# A nanobody against the helical face of a response regulator

An aspartate stands at one end of a helical patch rich in aromatic and aliphatic side chains. This is our site, on a response regulator from Cyanophyceae, and the binder is a nanobody. All structures and changes in binding here come from computation, not experiment.

Target, possibly a single domain: MITVLVIEDNLDFQKVLVTWLYLENFFVLTAENGAVGLQMIRTEQPDMVLCDLHMPILNGMSLLKLIRQEPKIASTFFFIMTAGCEDAAYQEAQRYRVDGWIDKSRIWERIPEIIAGRFR

Starting nanobody: EVQLVESGGGLVQAGGSLRLFCAASGFTVSDGTNAWLRQAPGKRREWVALISDSGSTYYADSVKDRFTISRDNAKNTVSLQMNSLKPEDTAIYFCARLFPDRRILWGQGTQVTVSS

Co-folded model of the target and the binder:
Amino acid sequence: MITVLVIEDNLDFQKVLVTWLYLENFFVLTAENGAVGLQMIRTEQPDMVLCDLHMPILNGMSLLKLIRQEPKIASTFFFIMTAGCEDAAYQEAQRYRVDGWIDKSRIWERIPEIIAGRFR
Amino acid sequence: EVQLVESGGGLVQAGGSLRLFCAASGFTVSDGTNAWLRQAPGKRREWVALISDSGSTYYADSVKDRFTISRDNAKNTVSLQMNSLKPEDTAIYFCARLFPDRRILWGQGTQVTVSS
């Protein structure tokens, strides 16, 4: 069973994504901000993280950087979700070895593709 | 006791329309996310549409712009309007609800058959 951590401060979208992931037979963990998400990555070591780019407290970019600097979780399979075009943020995420960059409108096709490519 | 019951399925010609209904009892549809899924013979169950508690709607690419999910809070139902039907839409259609305790409630399903 693949465990996905969803880090998303928009609770309406979070609930929809959780419902969809459950219906697609994933085990799902949730966090409402990057600080909670970081602690859950440390303790739960999820197979995959889907993290919104823009969040209060600790945003997706800052979370990515922190994860990559912490040896025990540096290899976390980490994806940033975004609603729009953010060329500078995309380039910064690539420097910190983000595993992927997902347009939220395409998440329903992108997640199955990612899972098939990595977990078979 | 909680329950979902689908209705409105049937046989329709390609290009036609059908409207499915999902009646909920024992809980309020607007308090969570509701979904329509379908399963064609020999294939795994696939999602079709979702509606959130706020009314936001989401669709699989294969049905986008042809199907519309909606709900009627007064009747405590979720509906799926299916237009421009294709033979590929032939399947058993299920409604589903995820509860906060991570339990999924499934309806029994309703058959939709689209003939060419």

Numbering runs sequentially along each chain, without an antibody scheme. Each mutant is built from and compared with the reference, the best design so far.

## CDR2 and the helical face

Problem: What does Tyr58Asp do in the binder's CDR2?

Solution: Computed binding drops sharply. Tyr58 lies against the target's Phe13, Val16 and Trp108, whereas the mutant cannot be placed reliably. A short, charged side chain is probably a poor substitute for a ring on this greasy surface.

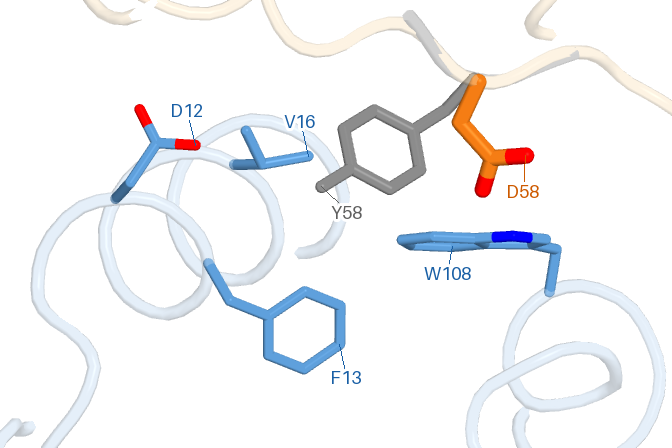
Tyr58Asp overlaid on the reference pose near target Phe13, Val16 and Trp108, with the old side chain gray, the new orange and the target blue. Each close-up shows one of several predicted models, with close polar atoms joined by dashes; the description keeps to bonds found in a majority of the models.

Problem: What if we reverse a CDR2 charge with Asp53Arg?

Solution: The mutant ranks better and becomes the reference. Asp53 forms a salt bridge with target Lys15 but sits near the like charge of Asp12. Arg53 instead hydrogen-bonds to Asp12 through its backbone. Relieving the repulsion seems to outweigh losing the bridge.

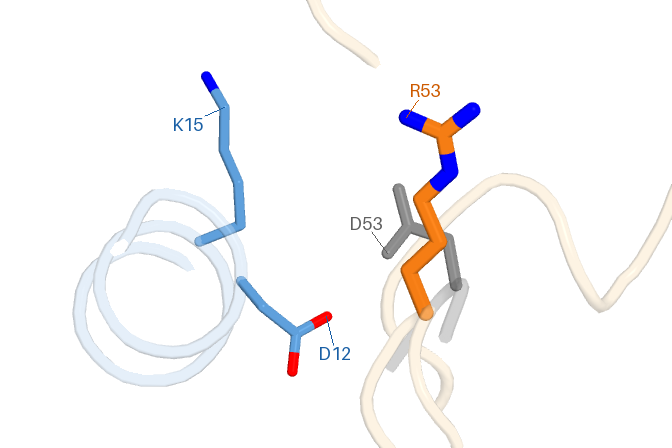
Asp53Arg beside target Asp12 and Lys15.

Problem: How do Leu50Met and Tyr58Leu in CDR2 fare with Ile104Leu in CDR3?

Solution: They score far below the reference. Leu50 normally contacts target Val16 and Trp20, Ile104 meets Tyr22 and Leu23, and Tyr58 covers its hydrophobic patch. The mutant has no dependable pose. All three replacements are nonpolar, so shape may matter, but we cannot single one out.

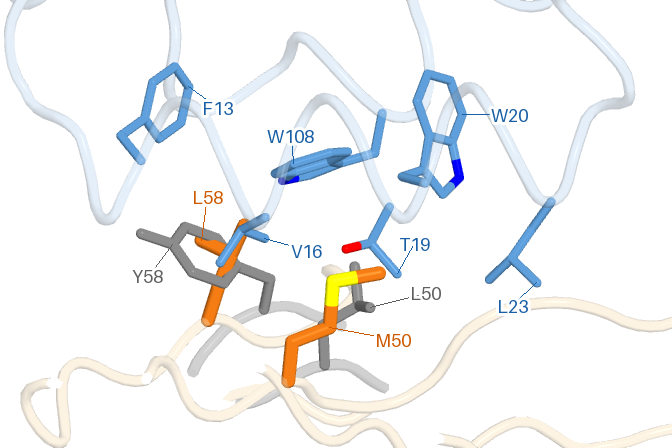
Leu50Met and Tyr58Leu among target Phe13, Val16, Trp20 and Trp108.

## CDR3 and the neighboring loops

Problem: Does Phe99Met in CDR3 make a difference?

Solution: Computed binding goes up, and we carry Met99 forward. Neither side chain makes lasting contact with the target, so the contacts leave this gain unexplained.

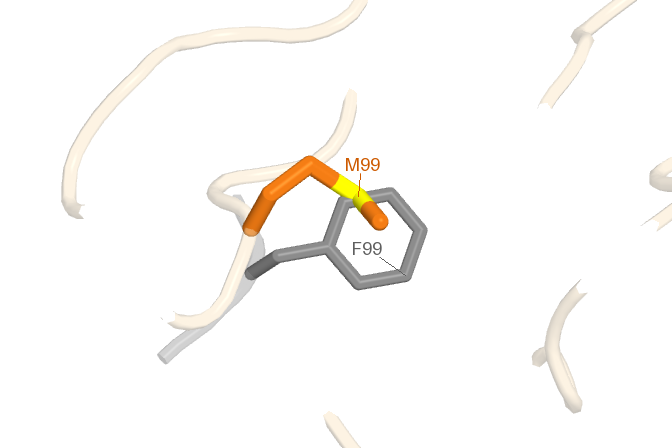
Phe99Met, with no target residue near enough to draw.

Problem: What follows from Ser54Thr in CDR2 plus Ala96Ser and Arg102Tyr in CDR3?

Solution: The combination is predicted to be strongly deleterious. In the reference, Ser54 hydrogen-bonds to target Asp12 and Ala96 grazes Leu23. Arg102, though near the positive Lys15, rests against Tyr22 and hydrogen-bonds to it and to the Val28 backbone. The mutant's placement is too uncertain to say which contacts survive.

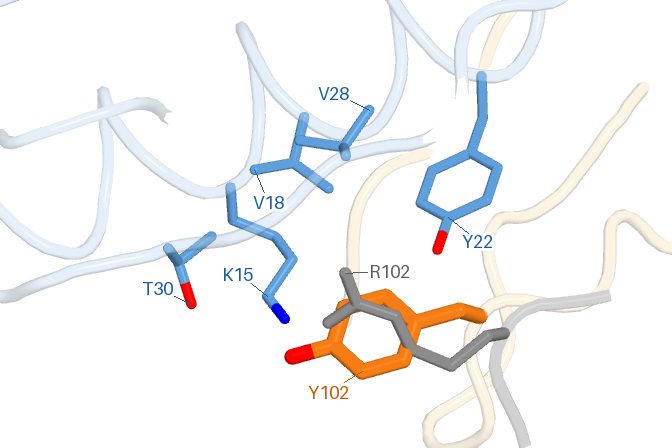
Arg102Tyr overlaid on the reference pose near target Lys15, Tyr22 and Val28.

Problem: And Arg53Lys and Ser56Pro in CDR2, with Leu98Ile in CDR3?

Solution: This mutant ranks far worse. Yet Lys53 keeps the backbone bond to target Asp12, Pro56 brushes Asp12 as serine does, and Ile98 still meets Thr19 and Tyr22. The contacts offer no explanation, though proline or a branch nearer the backbone could strain a loop.

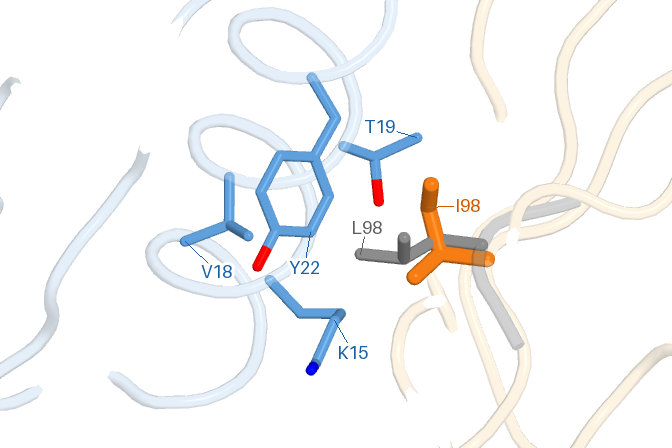
Leu98Ile beside target Thr19 and Tyr22.

Problem: Where do Ser52Pro, Tyr58Val and Arg102Tyr together leave us?

Solution: They score far below the reference, with no trustworthy pose. Proline lacks the hydroxyl with which Ser52 can bond to target Asp12, valine has less reach than Tyr58, and Arg102 is again replaced beside Tyr22. Any of these could contribute.

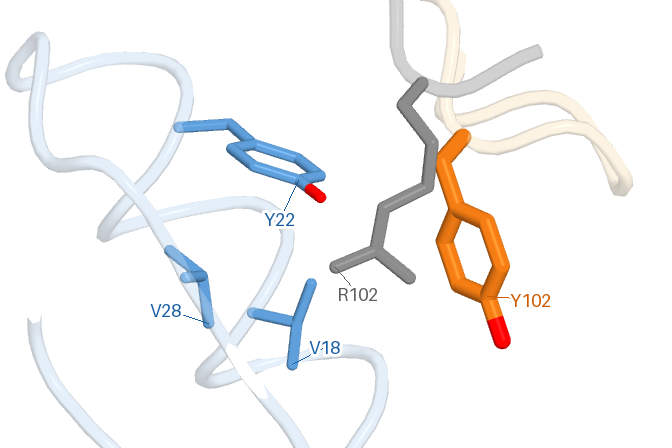
Arg102Tyr near target Val18, Tyr22 and Val28.

## CDR1

Problem: What is the effect of Thr33Pro?

Solution: Computed binding falls steeply. Thr33 sits against target Val16 and Thr19, while Pro33 touches Lys15 and the pose shifts. Proline's rigid ring may reshape the loop and unseat it from the helix.

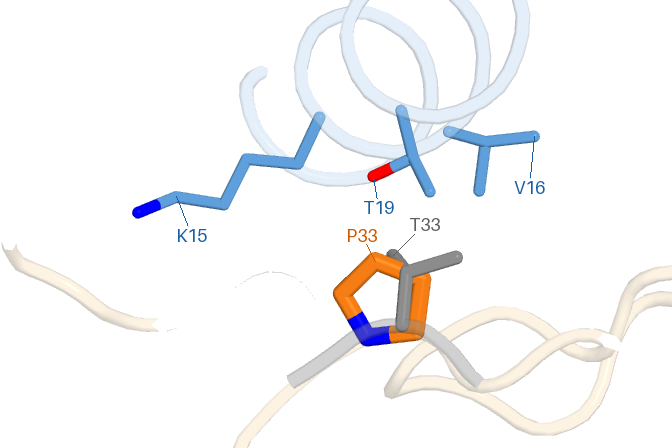
Thr33Pro with target Lys15, Val16 and Thr19.

## CDR2 around the target's Asp12

Problem: How does Ser52Phe compare?

Solution: It ranks far worse. Ser52 hydrogen-bonds to target Asp12, and with phenylalanine no convincing complex emerges. The ring cannot replace that bond and is probably too bulky here.

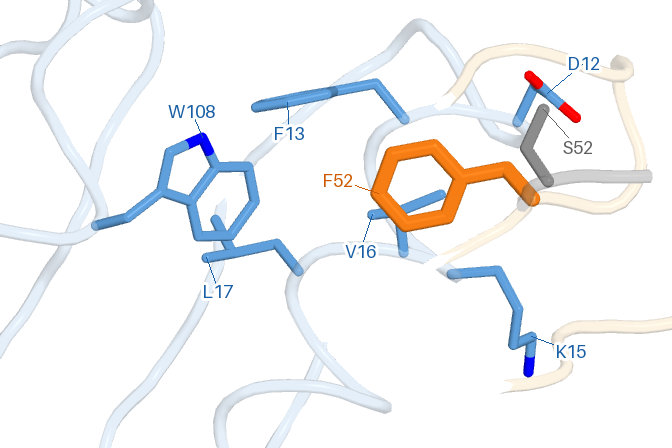
Ser52Phe overlaid on the reference pose near target Asp12, Phe13 and Val16.

Problem: What about Ser54Ala, two residues along?

Solution: It is predicted to be neutral, so the reference stands. Ser54 bonds to target Asp12 through both backbone and side chain. Alanine keeps the backbone bond and nestles against Asp12, suggesting that the hydroxyl is dispensable.

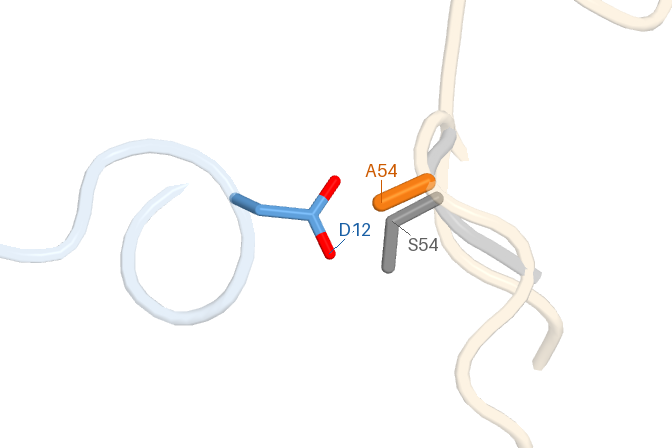
Ser54Ala beside target Asp12.

Problem: What does Arg53Lys do alone?

Solution: Computed binding holds about steady, and we keep arginine. Both residues bond to target Asp12 through the backbone, which the swap preserves. The earlier loss with this mutation therefore more likely involves Ser56Pro, Leu98Ile or both.

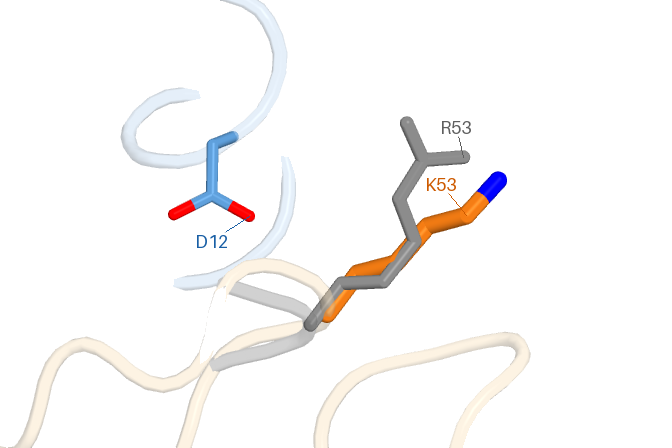
Arg53Lys beside target Asp12.

## From the target's Trp108 to its Tyr22

Problem: How does a positive charge fare with Tyr58Arg?

Solution: The mutant scores far below the reference and has no reliable placement. Arginine is long, but apparently cannot stand in for the ring against target Phe13, Val16 and Trp108. Neither sign of charge suits this position in the predictions.

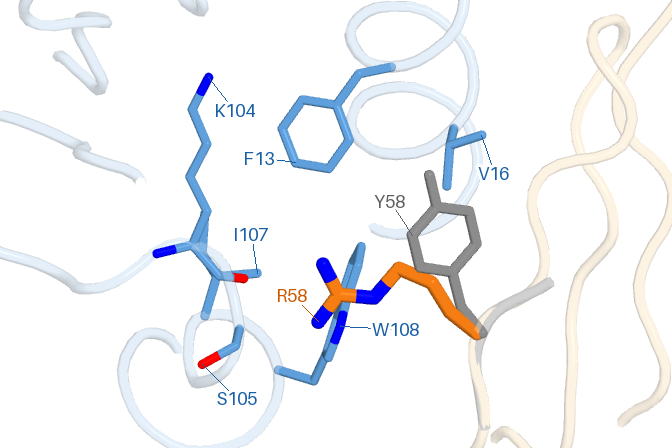
Tyr58Arg overlaid on the reference pose near target Phe13, Val16 and Trp108.

Problem: What comes of Leu98Phe in CDR3?

Solution: A large drop in computed binding follows. Leu98 fits against target Thr19 and Tyr22, but the mutant's pose is uncertain. Phenylalanine is also hydrophobic, so its size or shape is the likelier difficulty.

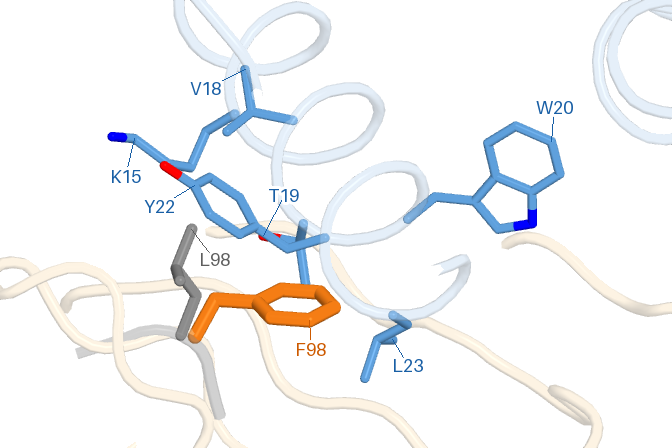
Leu98Phe overlaid on the reference pose near target Val18, Thr19 and Tyr22.

## The loops at both ends of the site

Problem: Does Ser54Asn change the ranking?

Solution: It ranks about level, and serine stays. Like alanine, asparagine gives up the side-chain bond to target Asp12 while touching it and retaining the backbone bond. Again the main chain seems to matter more.

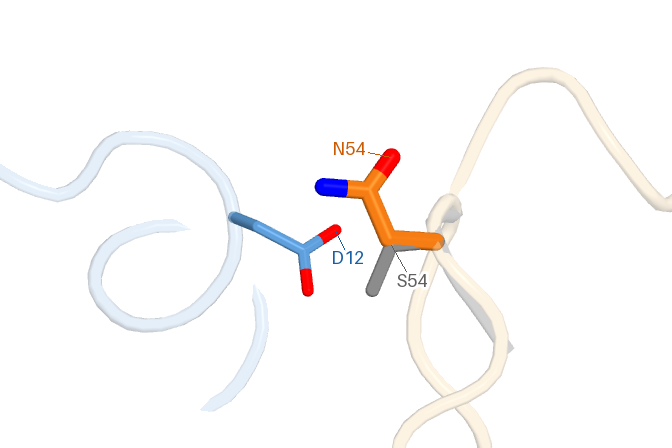
Ser54Asn beside target Asp12.

Problem: What do Arg53Phe, Tyr58Ile and Ile104Phe do together?

Solution: They are predicted to be highly deleterious. Phe53 keeps the backbone bond and adds contact with target Leu11, Asp12 and Lys15, while Phe104 and the binder's Leu50 both gain Thr19. Ile58, however, retains only Trp108, losing Phe13 and Val16. That loss fits the other Tyr58 mutants, though it is not isolated here.

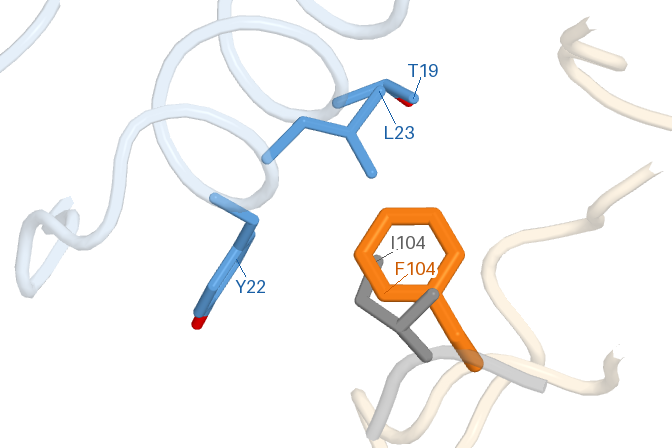
Ile104Phe with target Thr19, Tyr22 and Leu23.

Problem: How do Val29Ile in CDR1, Arg53Ala in CDR2 and Arg102Leu in CDR3 perform?

Solution: This mutant scores above the reference and replaces it. Position 29 has no persistent target contact either way, and Ala53 keeps the backbone bond to Asp12. Leu102 stays against target Tyr22, giving up arginine's hydrogen bonds but also its charge near Lys15. Less repulsion may help, although no single mutation can take the credit.

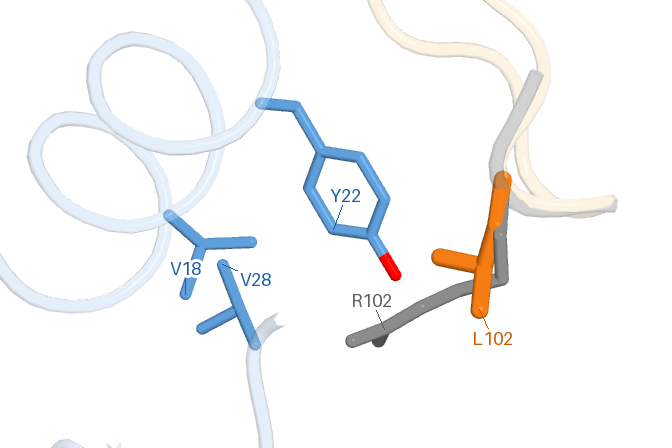
Arg102Leu near target Val18, Tyr22 and Val28.

Problem: What does Ser56Thr do in CDR2?

Solution: Computed binding is essentially unchanged, so we retain serine. Both residues only skim target Asp12, and the added methyl group seems to find little to do.

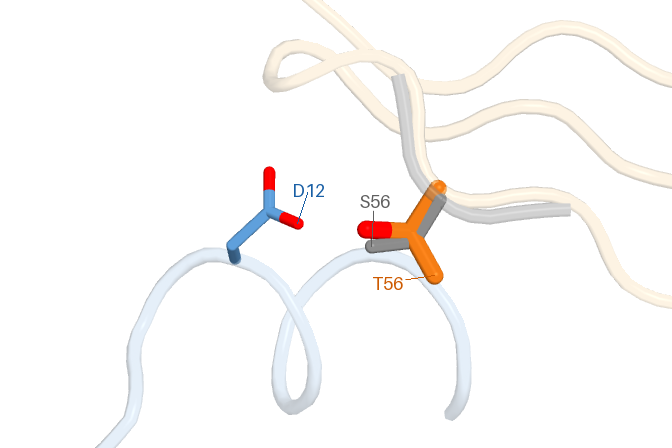
Ser56Thr beside target Asp12.

## What the target wants

The best design carries Val29Ile, Asp53Ala, Phe99Met and Arg102Leu. It ranks far better than the start, with a confidently predicted interface.

Final nanobody: EVQLVESGGGLVQAGGSLRLFCAASGFTISDGTNAWLRQAPGKRREWVALISASGSTYYADSVKDRFTISRDNAKNTVSLQMNSLKPEDTAIYFCARLMPDLRILWGQGTQVTVSS

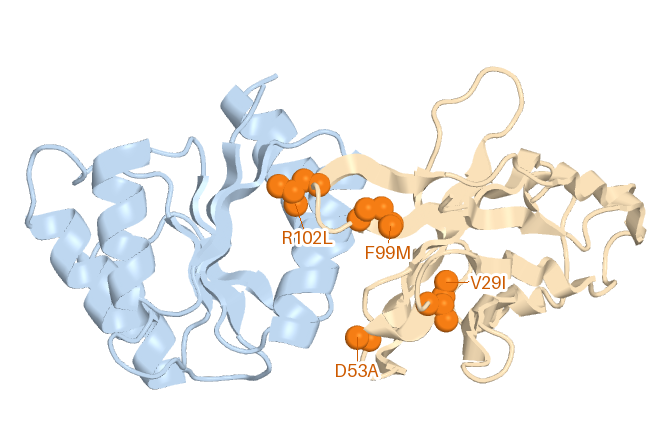
The final complex, target pale blue and binder pale orange, with side chains that differ from the start as orange spheres.

The predictions favor a well-fitted hydrophobic surface. The binder's Tyr58 covers target Phe13, Val16 and Trp108, and every mutant that replaces it ranks far worse. Thr33 meets Val16 and Thr19, Leu98 meets Val18, Thr19 and Tyr22, and Leu102 adds nonpolar contact with Tyr22. Alongside them, the binder's Trp47 and Leu50 cover Trp20, while Leu37, Ile104 and Trp106 surround Leu23, though none of these five is tested alone.

At target Asp12, the models favor a small hydrogen-bonding residue, Ser52, supported by backbone bonds from binder positions 53 and 54. Those two positions and 56 allow some choice of side chain. The predictions argue against an acid at 53, either charge at 58, phenylalanine at 52 or 98, and proline at 33.